The target is gamma-glutamylcyclotransferase from the Terrabacteria group; the sequence used may be one domain of it.

Target sequence: MKCFVYCEWIDDHRLRQSMPEVRLLDRVVLPDHRLAFTSFVEDADATIRPGGCNLVYAQGNSVPGLLYELDAVQERVAETLSRVAEGRYTPRSYEVVDRAGITHQAVAYVLKHPLDASPAPDDYRLHMLAGARRHEFPEDYIRAIEAL

Starting binder sequence: HKYSREEARKLFYKLMKKLVKDTGDDDLPVGLMLAYNLSKDYNPKVKIIEILKNYDKMSEEEKEELRKEYKKVLDEYIKENF

A model of the two together, with the target as the first chain:
Amino acid sequence: MKCFVYCEWIDDHRLRQSMPEVRLLDRVVLPDHRLAFTSFVEDADATIRPGGCNLVYAQGNSVPGLLYELDAVQERVAETLSRVAEGRYTPRSYEVVDRAGITHQAVAYVLKHPLDASPAPDDYRLHMLAGARRHEFPEDYIRAIEAL
Amino acid sequence: HKYSREEARKLFYKLMKKLVKDTGDDDLPVGLMLAYNLSKDYNPKVKIIEILKNYDKMSEEEKEELRKEYKKVLDEYIKENF
């Protein structure tokens, strides 16, 4: 399964804690979408992370990210950590474009019931910034992550 | 050492593929994956490999104890990372 990661897992050091042998295919772009962070206000707890990223349709915008090839074990890890069974995230299919201009069908995990946008926690943004800089994402996108 | 690091990694992943196929919706494979990958030391990794090799021979009570133990690993990881 091809998986598009666009949020916290663009920090590949973090991703590789659970999937150390995961296969990075390329840096990719999702056209006509923007990144949003949203809170799980009703699920929020001092001991639980209160929110996550989502993909919102926005014509003319784009979301840089990473494309991975997942095997069956890695798919189970991604689904479990994304809390798909508990209804927090849901898999959706997207068309992403690699650096050679080739389109790939990929699954991304998106919030099933996103609330209003909210500021991302500092540690969340720091992880995203680490990944975005390591993979040389566009500078204007790096500035957008800093403003989350 | 019973395995080289590379032999241990290959064997671990082979056994994990079987467990994921056999357990369907069980969180146990993910808890074991996290415990294996977050360990920096050889001996804890080999212990997990031996658990996997003997899984099919375990009693239902032993399997339930494993599920509880590795569910704690999974829940702690999720709490700190997601």
């Amino acid at each position: 399964m091809k998986c598009f990661v666009y949020c916290e897992w663009i920090d590949d050091h973090r991703l590789r804690q659970s999937m150390p042998e995961v296969r990075l295919l390329d840096r990719v772009v999702l056209p006509d979408h923007r990144l949003a962070f949203t809170s799980f206000v009703e699920d929020a707890d001092a001991t639980i992370r209160p929110g996550g990223c989502n993909l919102v349709y926005a014509q003319g915008n784009s979301v840089p990210g990473l494309l991975y090839e997942l095997d069956a074990v890695q798919e189970r890890v991604a689904e479990t950590l994304s809390r798909v069974a508990e209804g927090r995230y849901t898999p959706r299919s997207y068309e992403v474009v690699d650096r050679a201009g080739i389109t790939h069908q990929a699954v991304a995990y998106v919030l099933k019931h996103p609330l209003d946008a909210s500021p991302a926690p500092d540690d969340y943004r720091l992880h995203m910034l680490a990944g975005a800089r390591r993979h040389e994402f566009p500078e204007d996108y790096i500035r957008a992550i800093e403003a989350l | 050492h019973k395995y080289s690091r590379e032999e241990a990694r290959k064997l671990f992943y082979k056994l994990m593929k079987k467990l994921v196929k056999d357990t369907g919706d069980d969180d146990l494979p993910v808890g074991l994956m996290l415990a294996y990958n977050l360990s920096k030391d050889y001996n804890p990794k080999v212990k997990i490999i031996e658990i996997l090799k003997n899984y099919d021979k375990m009693s239902e009570e032993e399997k339930e104890e494993l599920r509880k133990e590795y569910k704690k690993v999974l829940d702690e990881y999720i709490k700190e990372n997601f």

Every structure described here is modelled, and every effect on binding is a computed interface score rather than an experimental result.

The first design makes two edits on helix 4 of the binder, Tyr77 to Phe and Lys79 to Phe. In the parent, Tyr77 hydrogen-bonds to the target's Gln17 and packs against its Leu81, while Lys79 only grazes the target's Thr47. The predicted call on the pair: no difference. Phe77 keeps Leu81 and now also packs against Gln17 and Ser18 of the target; Phe79 finds no lasting contact. Retained aromatic packing probably offsets the lost hydroxyl. The parent stays.

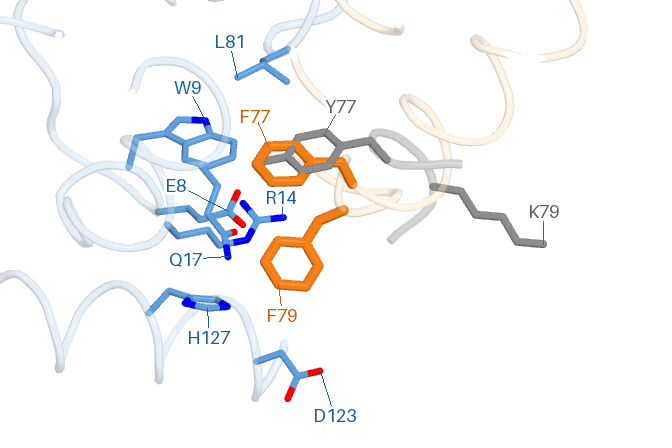
Binder edits Tyr77 to Phe and Lys79 to Phe, old side chains gray and new ones orange, beside the target's Glu8, Trp9, Arg14, Gln17, Leu81, Asp123 and His127 in blue. Only one of the repeated predictions is pictured each time, with dashes for its possible hydrogen bonds; the text follows the consensus of the predictions, so the two can differ.

The next design combines Val20 to Tyr (helix 1), Gly24 to Glu (loop), Val30 to Tyr and Asn37 to Thr (both helix 2). Val20 packs on the target's Val73 and Arg76, and its backbone hydrogen-bonds to Arg76, as does that of Gly24. Val30 lies against target residues Arg76, Val77 and Thr80, and Asn37 against Pro20. Predicted target affinity versus the parent is far lower. The model gives no trustworthy bound arrangement, so no new contacts can be read. Two tyrosines may be too bulky for sites that hold valine, but the four edits cannot be separated. The parent stays.

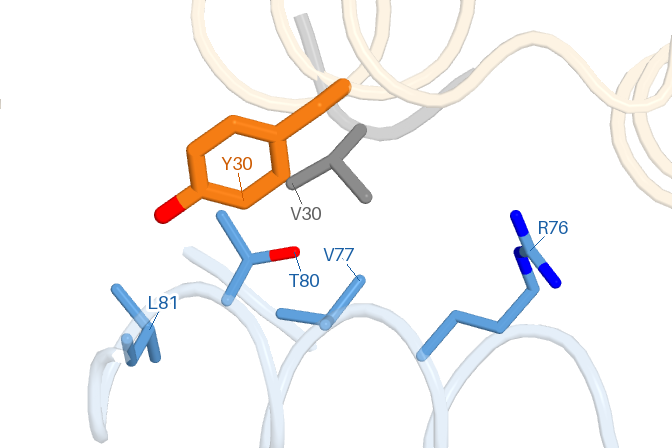
Binder edit Val30 to Tyr, with the target's Arg76, Val77, Thr80 and Leu81.

Tyr13 to Val on helix 1 is paired with Leu38 to Thr on helix 2. Tyr13 hydrogen-bonds to the target's Asp71 and packs on Asp71 and Val73; Leu38 packs on the target's Gln17. The predicted outcome for engagement of the target is a large loss, again without a reliable pose. Valine has no polar group to offer Asp71, which may contribute, though Thr38 could matter as much. The parent is kept.

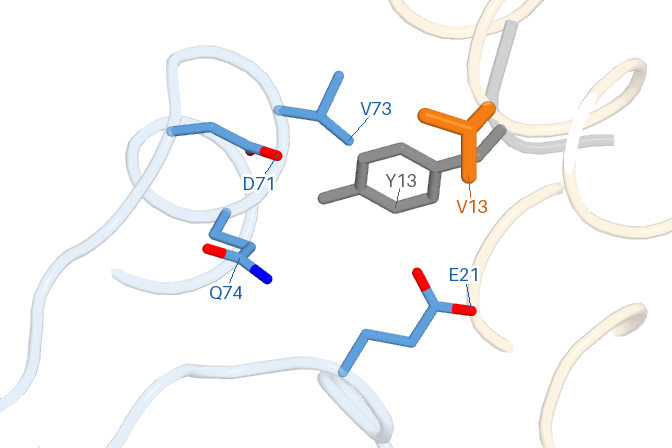
Binder edit Tyr13 to Val, with the target's Glu21, Asp71, Val73 and Gln74.

Two neighbours on helix 1 change next, Met16 to Lys and Lys17 to Ala. Both sit near the target's Val73: Met16 makes marginal contact and Lys17 packs against it. As a result of the two edits, predicted affinity decreases sharply, and the complex is not confidently placed. Alanine is too short to replace lysine's long aliphatic stem, a possible cause that the paired edit leaves unproven. The parent remains.

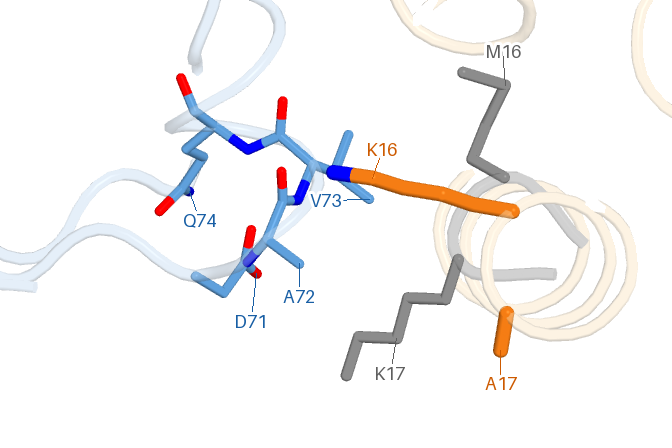
Binder edits Met16 to Lys and Lys17 to Ala, laid onto the parent's pose, with the target's Asp71, Ala72, Val73 and Gln74.

Four edits follow: Val20 to Ile, Asp25 to Ile in the loop, and Leu74 to Arg and Lys79 to Tyr on helix 4. Val20 has the contacts given above, Asp25 brushes the target's Arg76, Leu74 packs on the target's Thr80, and Lys79 grazes Thr47. The predicted call: much worse, with no dependable interface. Arg74 puts a charge where leucine makes nonpolar contact, a plausible but unisolated fault. The parent stands.

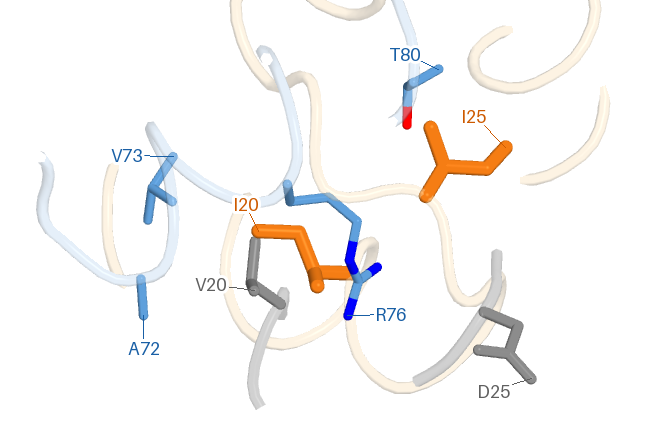
Binder edits Val20 to Ile and Asp25 to Ile, laid onto the parent's pose, with the target's Ala72, Val73, Arg76 and Thr80.

The next design carries Met16 to Ile and, near the end of helix 4, Asn81 to Gln. Met16 touches the target's Val73 only lightly; Asn81 packs on the target's Arg14 and hydrogen-bonds to it through both backbone and side chain. Predicted affinity for the target is lower than the parent's. Gln81 keeps one hydrogen bond to Arg14, and Ile16 has no lasting contact. The pose shifts: binder Arg9 loses the target's Glu21, Tyr13 trades Asp71 for Pro20 and Gln74, and Lys17 gains a salt bridge with Asp71. Glutamine's extra length may spoil the fit at Arg14, but Ile16 could also contribute. The parent is retained.

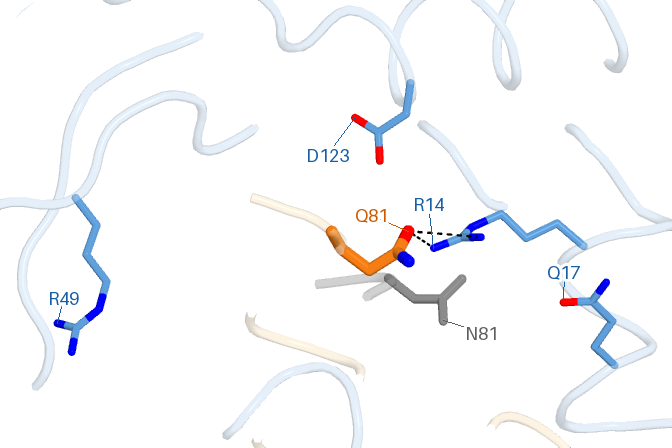
Binder edit Asn81 to Gln, with the target's Arg14, Gln17, Arg49 and Asp123.

Lys17 to His joins Val30 to Gln. Lys17 packs on the target's Val73, and Val30 on its Arg76, Val77 and Thr80. The outcome for predicted engagement of the target is a severe loss, with no interpretable contacts. A polar amide at position 30 is a poor substitute for valine beside Val77, although His17 may share the blame. The parent stays.

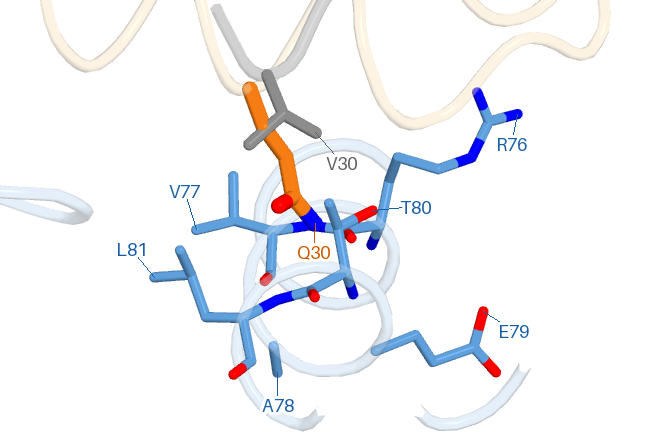
Binder edit Val30 to Gln, laid onto the parent's pose, with the target's Arg76, Val77, Ala78, Glu79, Thr80 and Leu81.

Asn37 to Pro on helix 2 is tested with Lys79 to Asp on helix 4. Asn37 packs on the target's Pro20; Lys79 has only its slight contact with Thr47. As a result, predicted affinity falls steeply, and the binder has no settled position on the target. Proline tends to disrupt helices, so Pro37 is the likelier cause, though not a proven one. The parent is unchanged.

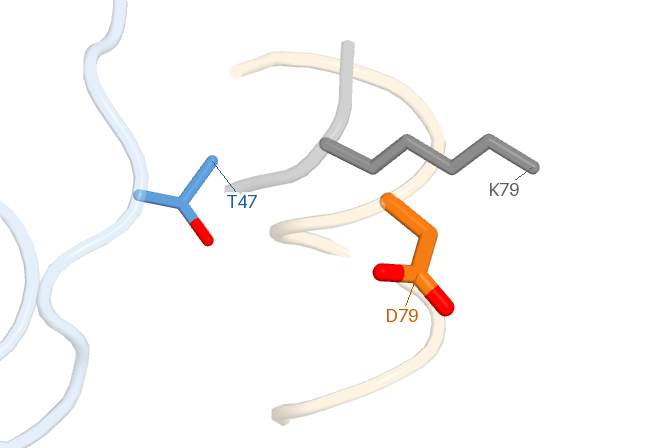
Binder edit Lys79 to Asp, with the target's Thr47.

Two helix 4 edits come next, Leu74 to Lys and Glu80 to Leu. Leu74 packs on the target's Thr80, and Glu80 lightly touches the target's Arg49. The predicted call: far worse, with the bound arrangement unresolved. As with Arg74, a charge replaces a nonpolar side chain at position 74, which may be the problem; Leu80 is not excluded. The parent stays.

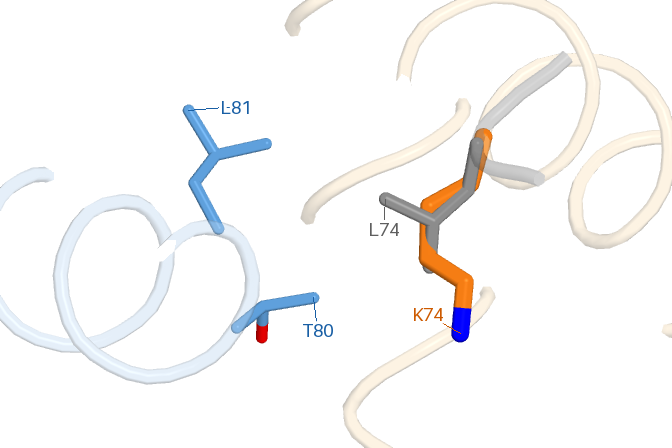
Binder edit Leu74 to Lys, with the target's Thr80 and Leu81.

Met33 to Tyr on helix 2 is combined with Phe82 to Ile at the C-terminal end. Met33 skims the target's Ser18, Val73 and Val77, while Phe82 packs on its Trp9 and Leu81. Predicted target affinity versus the parent is far higher, and this design becomes the new parent. Tyr33 packs on the target's Met19, Val73 and Val77. Ile82 retains only a slight touch on Arg88. Binder Leu38 and Tyr77 now pack on the target's Ser18, and Tyr77 hydrogen-bonds to it instead of Gln17; Leu34 loses Ser18, and Asn81 no longer packs on Arg14. Since Ile82 gives up contacts, the gain more likely comes from Tyr33's broad aromatic surface, but the edits are not tested apart.

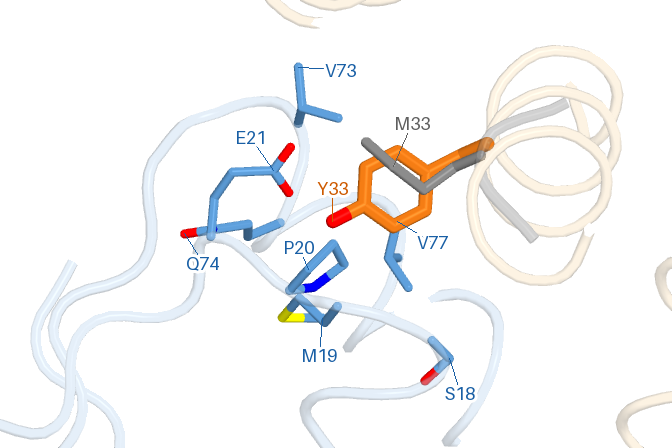
Binder edit Met33 to Tyr, with the target's Ser18, Met19, Pro20, Glu21, Val73, Gln74 and Val77.

On this new parent, the loop edits are Thr23 to Tyr and Gly24 to Gln. Both old residues hydrogen-bond to the target's Arg76 through their backbones. The predicted outcome for target engagement is a heavy loss, and no credible interface remains. Glycine is unusually flexible, so any side chain at position 24 may strain the loop; Tyr23 is an equally open possibility. The parent stays.

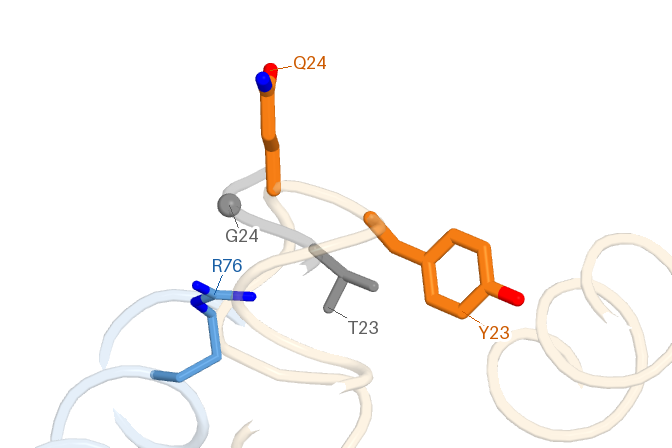
Binder edits Thr23 to Tyr and Gly24 to Gln, laid onto the parent's pose, with the target's Arg76.

Pro29 to Phe, at the start of helix 2, is paired with Lys53 to Glu on helix 3. Pro29 barely meets the target's Arg76, and Lys53 has no stable contact. As a result of these edits, predicted affinity holds. Phe29 packs on the target's Val73 and Arg76, binder Val20 gains Ala72, and Asp26 forms a salt bridge with Arg76. Against that, Gly24 loses its hydrogen bond to Arg76 and Val30 its packing there. These gains and losses may cancel. Glu53 still touches nothing steadily, and the parent is kept.

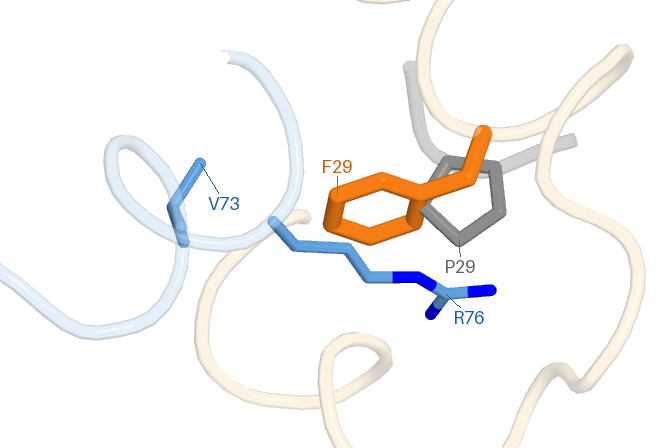
Binder edit Pro29 to Phe, with the target's Val73 and Arg76.

Lys17 to Gln is now joined to Thr23 to Ile. Lys17 packs on the target's Val73; Thr23 hydrogen-bonds to Arg76 through its backbone. The predicted call: much worse, with no reliable placement. The contacts do not explain so large a drop, since isoleucine also has a backbone able to bond. The parent stays.

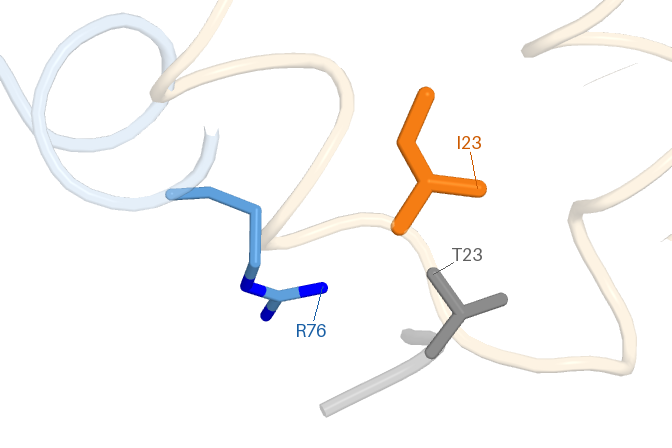
Binder edit Thr23 to Ile, laid onto the parent's pose, with the target's Arg76.

Tyr13 to Lys is tried with Thr23 to Ile. In this parent, Tyr13 packs on the target's Glu21, Asp71 and Val73 and hydrogen-bonds to Asp71; Thr23 keeps its backbone bond to Arg76. Predicted affinity is far below the parent's, and the pose cannot be trusted. Neither edit can be singled out, and the old contacts alone do not account for the collapse. The parent remains.

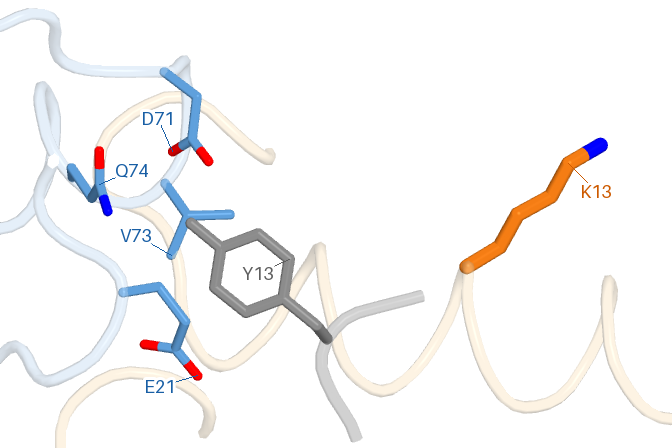
Binder edit Tyr13 to Lys, laid onto the parent's pose, with the target's Glu21, Asp71, Val73 and Gln74.

Four edits are made together: Asp26 to Leu, Asp27 to Ser and Asn37 to Gln on helix 2, and Leu74 to Phe on helix 4. Asp26 lightly touches the target's Arg76, and Asp27 lies near the like-charged Glu86. Asn37 packs on the target's Ser18 and Pro20, its side chain hydrogen-bonding to the backbone of Ser18. Leu74 packs on Thr80. The predicted outcome for engagement is a large loss, with no firm pose. Losing the negative charge of Asp26 near Arg76 may hurt, but any of the four could be responsible. The parent stays.

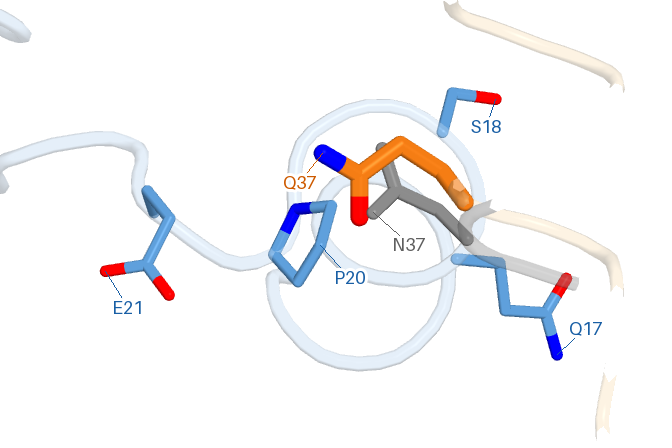
Binder edit Asn37 to Gln, with the target's Gln17, Ser18, Pro20 and Glu21.

This design has Tyr13 to Lys, Pro29 to Phe, Tyr36 to Phe on helix 2 and Arg67 to Ser on helix 4. Tyr13 and Pro29 have the contacts already described; Tyr36 and Arg67 have no steady ones. As a result of the set, predicted affinity increases plainly, and the design becomes the parent. Lys13 packs on the target's Glu21 and forms a salt bridge with it, while Phe29 packs on Val73 and Arg76. Binder Asp26 and Asp27 form salt bridges with the target's Arg76 and Arg83. Lys17 loses Val73, Gly24 its bond to Arg76, and Val30 its packing on Arg76. Phe36 and Ser67 remain without steady contacts. Better charge pairing may explain the gain, though no edit is isolated.

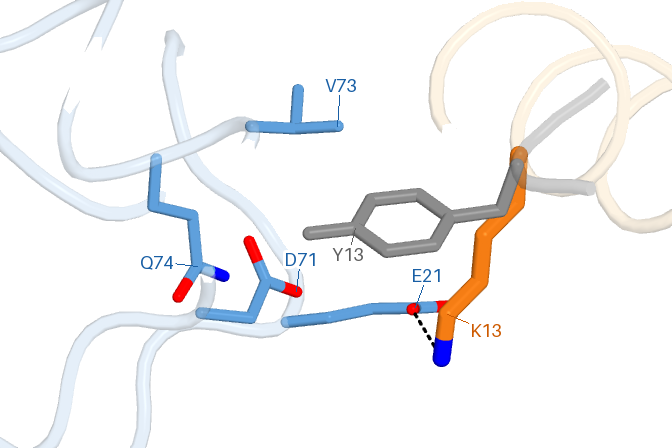
Binder edit Tyr13 to Lys, with the target's Glu21, Asp71, Val73 and Gln74.

This last design is the best overall, with predicted binding far stronger than the start's.

Final binder sequence: HKYSREEARKLFKKLMKKLVKDTGDDDLFVGLYLAFNLSKDYNPKVKIIEILKNYDKMSEEEKEELSKEYKKVLDEYIKENI

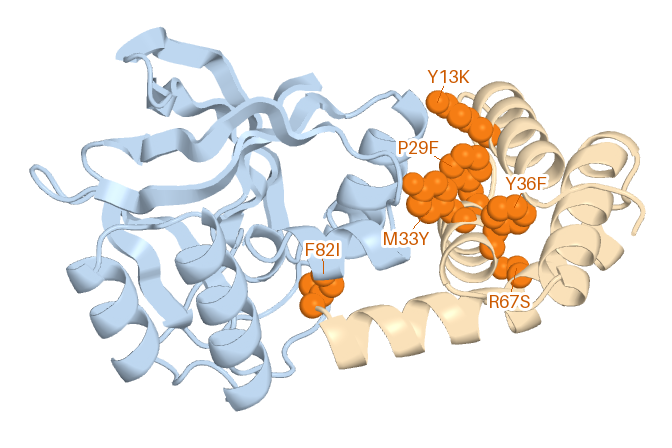
The whole final complex, target pale blue and binder pale orange, with side chains that differ from the start shown as orange spheres.

The predictions favor a nonpolar centre ringed by matched charges. Val20, Val30 and Tyr33 cover the target's Val73 and Val77 region; position 33 appears to want a broad aromatic, whereas bulkier or polar replacements at 20 and 30 appear only in failed combinations. Leu38 and an aromatic at 77 serve the Gln17 to Ser18 stretch. Basic side chains at 9 and 13 suit the target's Glu21, and acidic ones at 26 and 27 suit Arg76 and Arg83. Asn37 and Asn81 are best kept, for Ser18 and Arg14 respectively.

Changes to avoid, with the doubt that grouped edits impose, are any tried at Lys17, Thr23, Gly24 or Leu74. Lys13 fails beside Ile23 but succeeds without it, which casts suspicion on Ile23. Phe29 is tolerated, and losing Phe82's packing is affordable when Tyr33 is present.